# Designing a minibinder against an ArsR-type helix-turn-helix protein

A tyrosine at the very end of the chain is the most distinctive residue of the site on this target, an HTH arsR-type domain-containing protein from Bacillota. It lies in a loop beside a helical surface of hydrophobic and acidic residues. The binder, an 81-residue helical protein, meets this site with its first and third helices. Nothing here is measured: all structures and effects on binding are a prediction model's presumably reasonable guesses.

Target sequence: METMLDTATQEKVNVYLPKNSALSALADFFSAFSDVTRAKIICALSLSEMCVTDLSKTLDLNQTTLSHQLKMLKVQNVVEDRREGKVVYYKLKDNRVEDVLLAGVKCLGY

Starting binder: GEAMRAAISRLKDLVMEFKALDFRVETEAEKRELARLKREIRRRADRLKRTAEGEDRALVAWLKGLAMKSRRAQAYERLYN

Modelled complex:
Amino acid sequence: METMLDTATQEKVNVYLPKNSALSALADFFSAFSDVTRAKIICALSLSEMCVTDLSKTLDLNQTTLSHQLKMLKVQNVVEDRREGKVVYYKLKDNRVEDVLLAGVKCLGY
Amino acid sequence: GEAMRAAISRLKDLVMEFKALDFRVETEAEKRELARLKREIRRRADRLKRTAEGEDRALVAWLKGLAMKSRRAQAYERLYN
């Protein structure tokens, strides 16, 4: 079967393409941003840490939906929590998450 | 329209510059510059909010918030009027 790439170019691609484990980790990270509800949560948390009640009022989303999404974001290492008494607060795990959002905004033509 | 998008793009660039400086600010000159950037971002964002609508207005508000939340820059703003 004939391909459109010459052999030299194919070799360079094979050498420089990241390994599947690195690409899988990258894909998992970006999946956090691929849902509008998670994007809303990330944007709100970029401005202040919040508990589920704060997020529910801010985003007009029910607490069951938020709890599920926050659990997913924790697994993806996008947010972290801390307990203060009986209340659990969430924040972005790394301020660099804001930079990802800003890069996305730039890609959208801003 | 195109003018609004260009103005928002310039605001975004200022916010990115602000965040980078805020991360590493050390010298008196850098503290003064951080304060200046914060004021410039506030001024531009407030002006844009007067005419921006819908999603553009929300984006401007969010961009403003990213800079205005910095307590360090707020302190420098008061110090270096």

Each variant is made from the baseline, the best design so far, and compared with it. Mutations always refer to the binder.

## 1. K19S

Lys19, in helix 1, forms salt bridges with the target's Glu98 and Asp99 and rests against its Leu102. Serine here is predicted to weaken binding. The variant has no reliable pose, but serine probably lacks the reach and charge to engage the acidic pair.

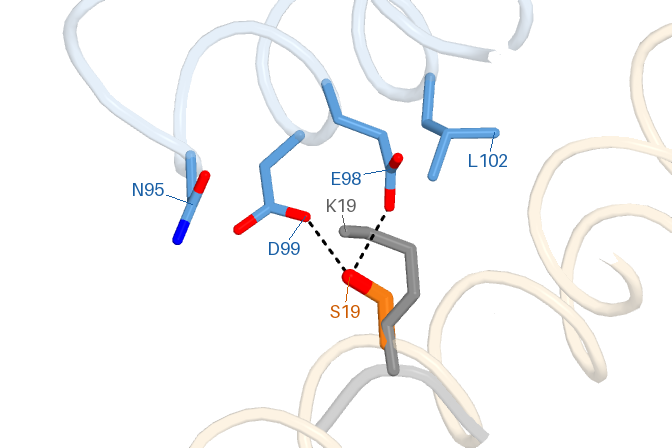
K19S beside target Asn95, Glu98, Asp99 and Leu102, with the old side chain gray, the new one orange and target residues blue. Here and below, any dashes link polar atoms that lie close in one sampled model; some don't hold up in repeat predictions, and the text doesn't count them.

## 2. R5Y, G65K and K69L

Arg5, in helix 1, hydrogen-bonds to the target's Tyr110 and Leu108 backbone. In helix 3, Gly65 grazes target Leu47, while Lys69 lies against that leucine, hydrogen-bonds to the Ser46 backbone and pairs with Glu98. Predicted affinity falls sharply, and the pose is uncertain. A lost salt bridge or crowding at position 65 could contribute, but the effects cannot be separated.

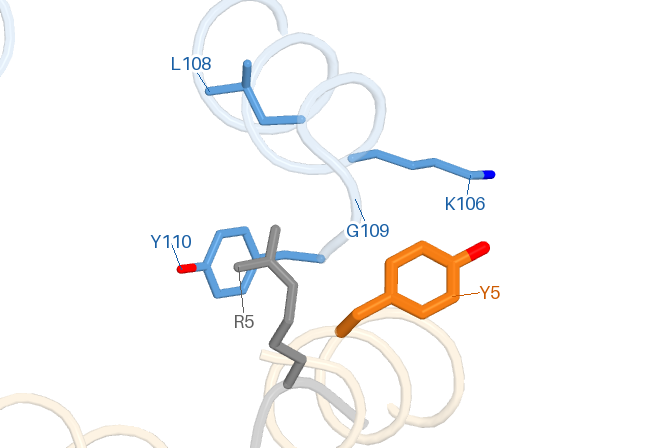
R5Y, overlaid on the earlier pose, with target Lys106, Leu108, Gly109 and Tyr110.

## 3. K12R

Lys12, in helix 1, lies against the target's Lys106 and Tyr110 and hydrogen-bonds to the tyrosine's backbone. Arginine is expected to enhance affinity and enters the baseline. It keeps these contacts and reaches target Val105, while binder Val15 now meets target Leu102. The broader guanidinium group apparently adds enough packing to offset the nearby positive charge of Lys106.

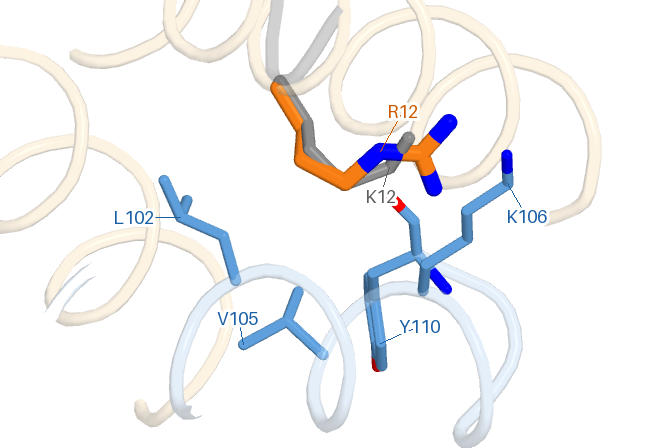
K12R with target Leu102, Val105, Lys106 and Tyr110.

## 4. K19F

Phenylalanine replaces the lysine that pairs with target Glu98 and Asp99 and leans on Leu102. The variant is predicted to bind much more weakly. No trustworthy pose emerges, though an uncharged ring would presumably leave both carboxylates without their partner.

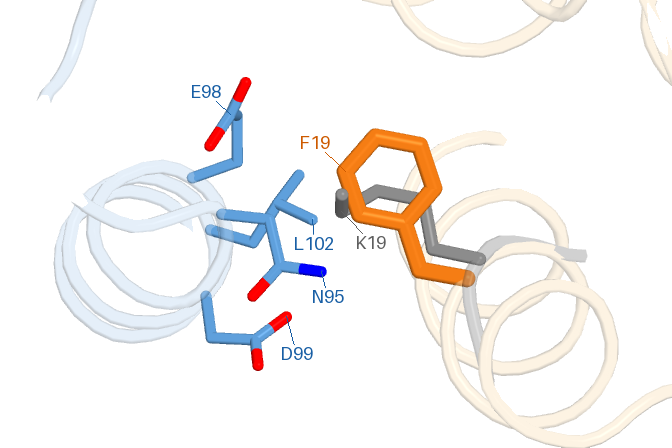
K19F with target Asn95, Glu98, Asp99 and Leu102.

## 5. L59F

Leu59, in helix 3, nestles against the target's Val105 and Tyr110. Phenylalanine is expected to reduce affinity severely, and the binder cannot be placed with confidence. Since both side chains are hydrophobic, the likely difficulty is shape: a rigid ring may not fit the space that leucine fills.

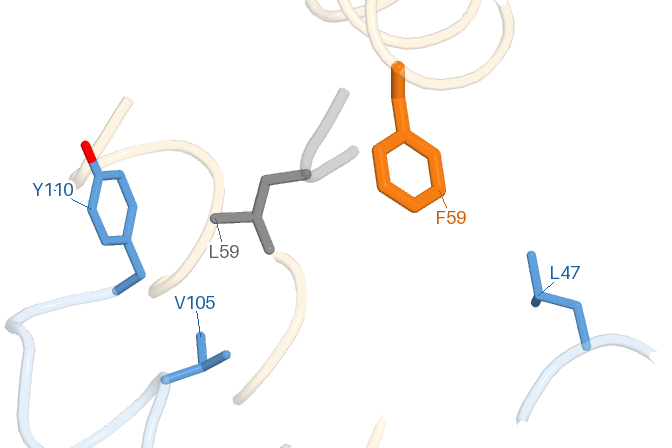
L59F, overlaid on the earlier pose, with target Leu47, Val105 and Tyr110.

## 6. R5K

In the current baseline, Arg5 hydrogen-bonds to the backbone of target Leu108 and Gly109 and lies across Gly109 and Tyr110. With lysine, predicted affinity is essentially unchanged, so arginine stays. Lysine retains the packing without the hydrogen bonds, suggesting that those bonds contribute little.

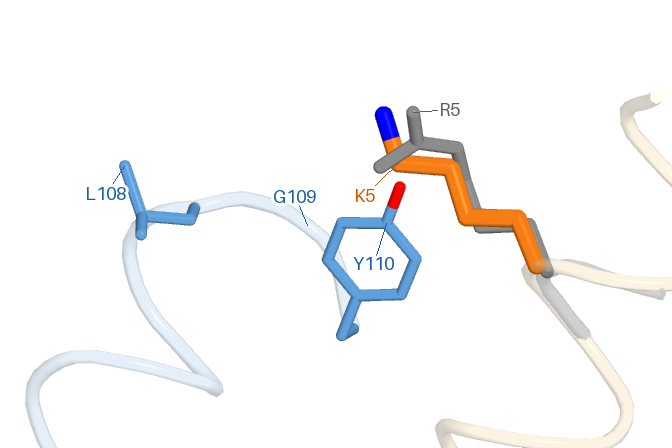
R5K with target Leu108, Gly109 and Tyr110.

## 7. F23Q

Phe23, in helix 1, has no persistent contact with the target. Glutamine is predicted to strengthen binding and is carried forward. It only brushes the target's Asn95 and Asp99, and binder Arg12 loses its contact with target Val105. An amide may suit this polar edge better than a ring, although the contacts hardly explain the gain.

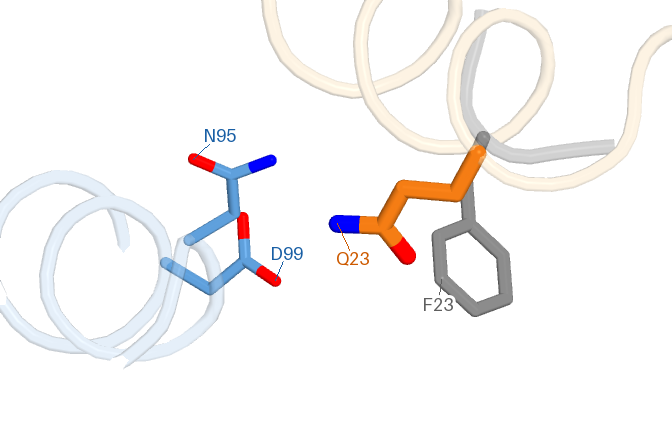
F23Q with target Asn95 and Asp99.

## 8. R12Q, V15A and L59F

Arg12 contacts the target's Lys106 and Tyr110, Val15 its Leu102, and Leu59 its Val105 and Tyr110. Together, the mutations are predicted to weaken binding greatly, leaving no dependable pose. L59F was already damaging alone and may suffice to explain this, so little can be concluded about the other two.

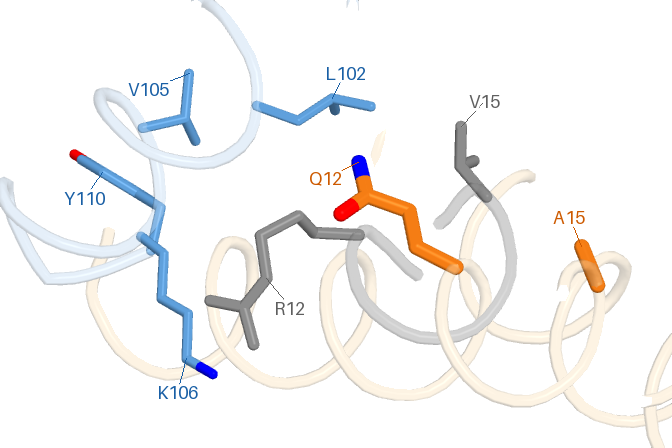
R12Q and V15A, overlaid on the earlier pose, with target Leu102, Val105, Lys106 and Tyr110.

## 9. G1S, K38W and D56E

Neither Gly1, at the binder's N-terminus, nor Lys38, in helix 2, steadily touches the target, whereas Asp56, in helix 3, hydrogen-bonds to target Tyr110. Predicted affinity rises, and all three mutations join the baseline. Ser1 and Trp38 likewise make no steady contact. Glu56 keeps the hydrogen bond and also packs against the tyrosine, while binder Lys19 gains a hydrogen bond to target Asn95. Glutamate's extra methylene is a plausible cause, but no variant isolates it.

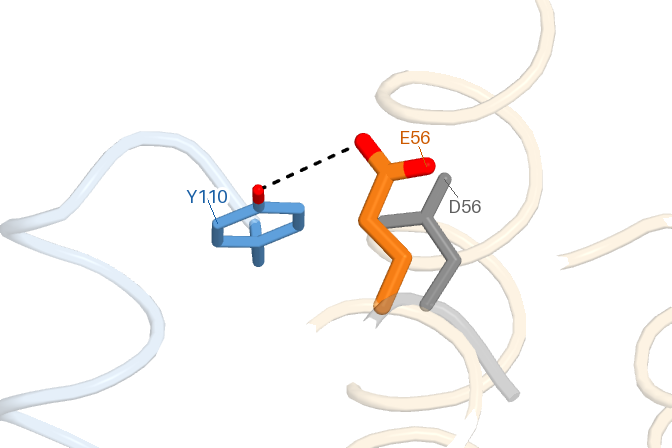
D56E with target Tyr110.

## 10. R5I

Arg5 by now simply rests on the target's Gly109 and Tyr110. Isoleucine leaves expected affinity about where it was and is not adopted. It makes only glancing contact with the same residues, which implies that neither positive charge nor close packing is essential here.

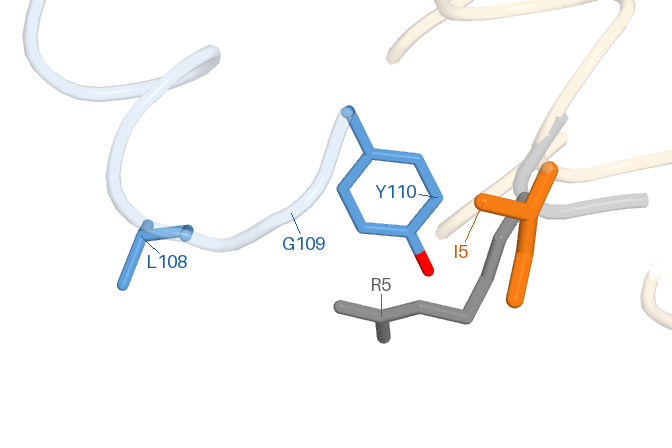
R5I with target Leu108, Gly109 and Tyr110.

## 11. S9I, E56M and L66K

Ser9, in helix 1, hydrogen-bonds to the backbone of target Tyr110, and Glu56 also bonds to that residue. Leu66, in helix 3, covers the target's Ser46, Glu98 and Leu102. This combination is expected to reduce affinity drastically. Its pose is unresolved and no single mutation can be blamed, though it strips polar partners from Tyr110 and introduces charge beside Leu102.

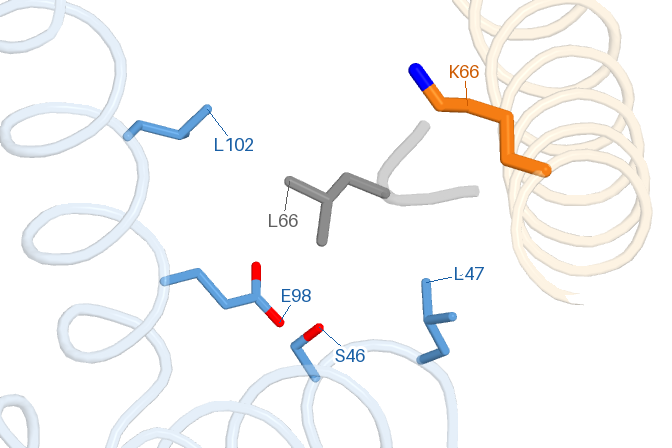
L66K, overlaid on the earlier pose, with target Ser46, Leu47, Glu98 and Leu102.

## 12. R5F

Phenylalanine takes the place of Arg5 against target Gly109 and Tyr110. The variant is predicted to bind more weakly. The ring touches only the tyrosine, and binder Glu56 loses its hydrogen bond to that residue. Because isoleucine is tolerated, the ring's bulk is a likelier cause than the missing charge.

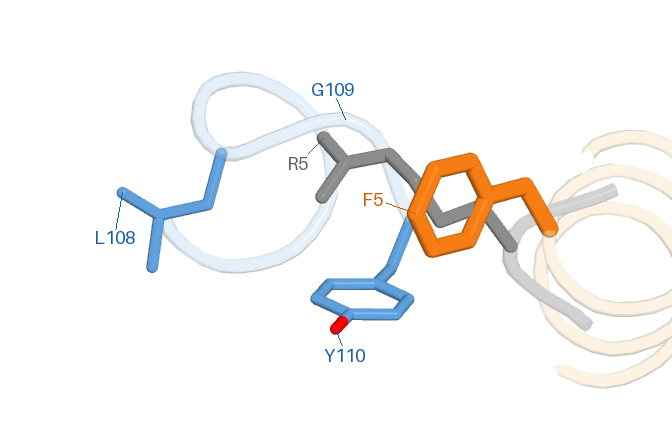
R5F with target Leu108, Gly109 and Tyr110.

## 13. R12S

In this baseline, Arg12 spans the target's Val105, Lys106 and Tyr110 and bonds to the tyrosine's backbone. With serine, predicted affinity falls steeply. Ser12 merely skims target Leu102, Val105 and Lys106, and the hydrogen bonds from binder Lys19 to Asn95 and binder Glu56 to Tyr110 disappear. Target Lys106 gains a hydrogen bond with binder Ser9 and a salt bridge with binder Asp13, but these seemingly cannot replace a long side chain reaching Tyr110.

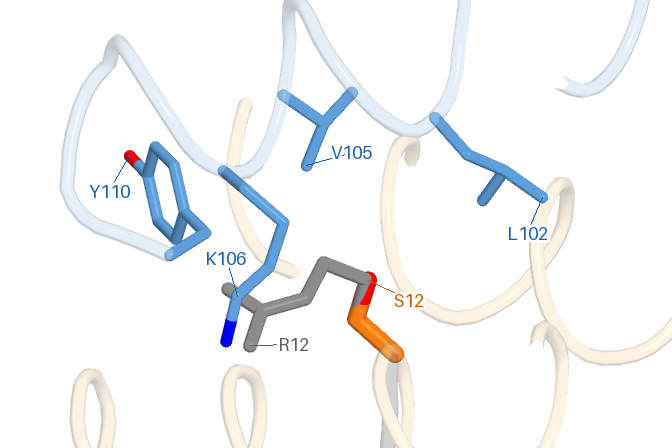
R12S with target Leu102, Val105, Lys106 and Tyr110.

## 14. K19W

Lys19 now hydrogen-bonds to target Asn95 besides pairing with Glu98 and Asp99 and touching Leu102. Tryptophan is predicted to weaken binding substantially. It packs against Asn95, Glu98 and Leu102, but the lysine's polar interactions are gone, as is the bond between binder Glu56 and target Tyr110. With serine and phenylalanine also unfavorable, charge appears to matter more here than bulk.

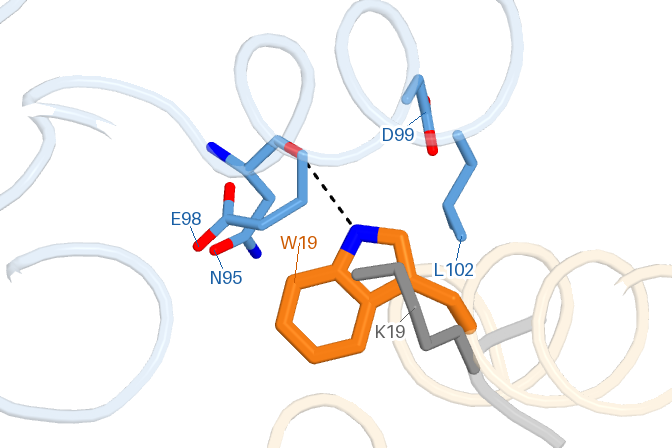
K19W with target Asn95, Glu98, Asp99 and Leu102.

## 15. W62Y

Trp62, in helix 3, sits against the target's Cys43, Leu47, Leu101 and Leu102 and hydrogen-bonds to its Ser46. Tyrosine is expected to reduce affinity. It preserves the Cys43, Ser46 and Leu47 contacts but misses Leu101 and Leu102. Binder Val15 also leaves Leu102, and binder Lys19 and Glu56 lose their hydrogen bonds. The larger indole probably bridges this hydrophobic patch as a single ring cannot.

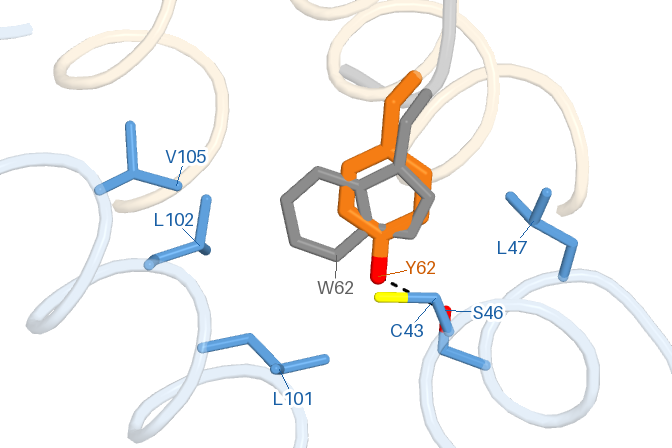
W62Y with target Cys43, Ser46, Leu47, Leu101, Leu102 and Val105.

## 16. R5L, L59Y and G65P

Arg5 contacts the target's Gly109 and Tyr110, Leu59 its Val105 and Tyr110, and Gly65 lightly touches its Leu47. The variant is predicted to bind far more weakly and has no convincing pose. Tyr59 may crowd the site as phenylalanine seems to, and proline may distort helix 3, but their contributions remain entangled.

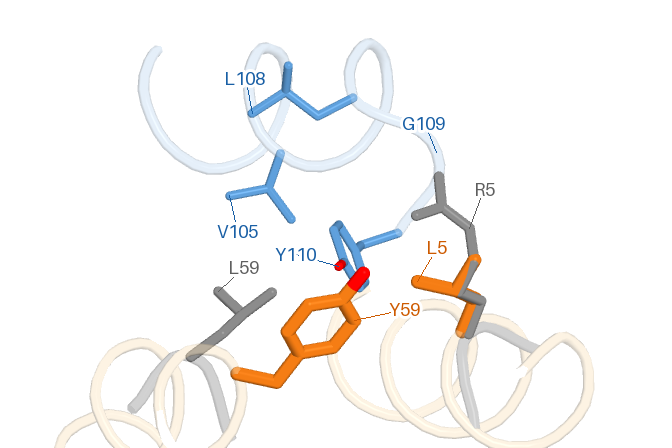
L59Y and R5L, overlaid on the earlier pose, with target Val105, Leu108, Gly109 and Tyr110.

## What the target wants from a binder

The best design is variant 9, carrying G1S, K12R, F23Q, K38W and D56E. It is predicted to bind much more tightly than the starting binder, with a confidently modelled interface.

Final binder: SEAMRAAISRLRDLVMEFKALDQRVETEAEKRELARLWREIRRRADRLKRTAEGEERALVAWLKGLAMKSRRAQAYERLYN

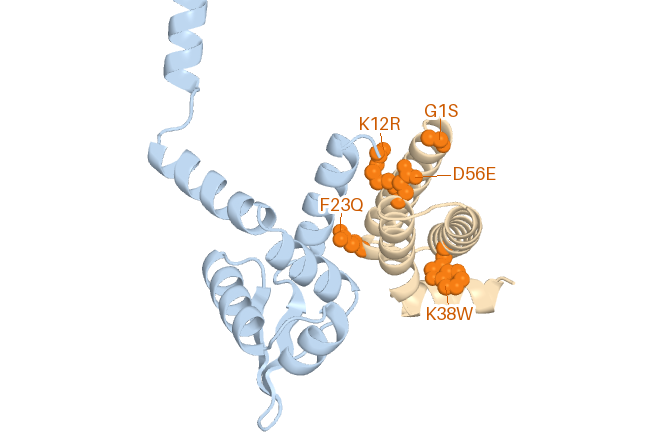
The final complex, with the target pale blue, the binder pale orange and side chains that differ from the start as orange spheres.

The predictions favor surrounding the target's Tyr110 with a long arginine at binder position 12, a leucine at 59 and hydrogen-bonding partners at 9 and 56, although the latter two are never changed alone. Binder Ile8 also contacts the tyrosine, and position 5 accepts arginine, lysine or isoleucine.

On the target's hydrophobic patch, the predictions favor tryptophan at binder position 62, with Val15, Met16 and Leu66 gathered around target Leu102. At the acidic Glu98 and Asp99, they favor lysine at binder position 19, with glutamine preferred to phenylalanine at 23. Binder Lys69 also pairs with Glu98, but its contribution is not isolated.

The predictions argue against uncharged residues at binder position 19, a short side chain at 12, a smaller ring at 62, and phenylalanine at 5 or 59.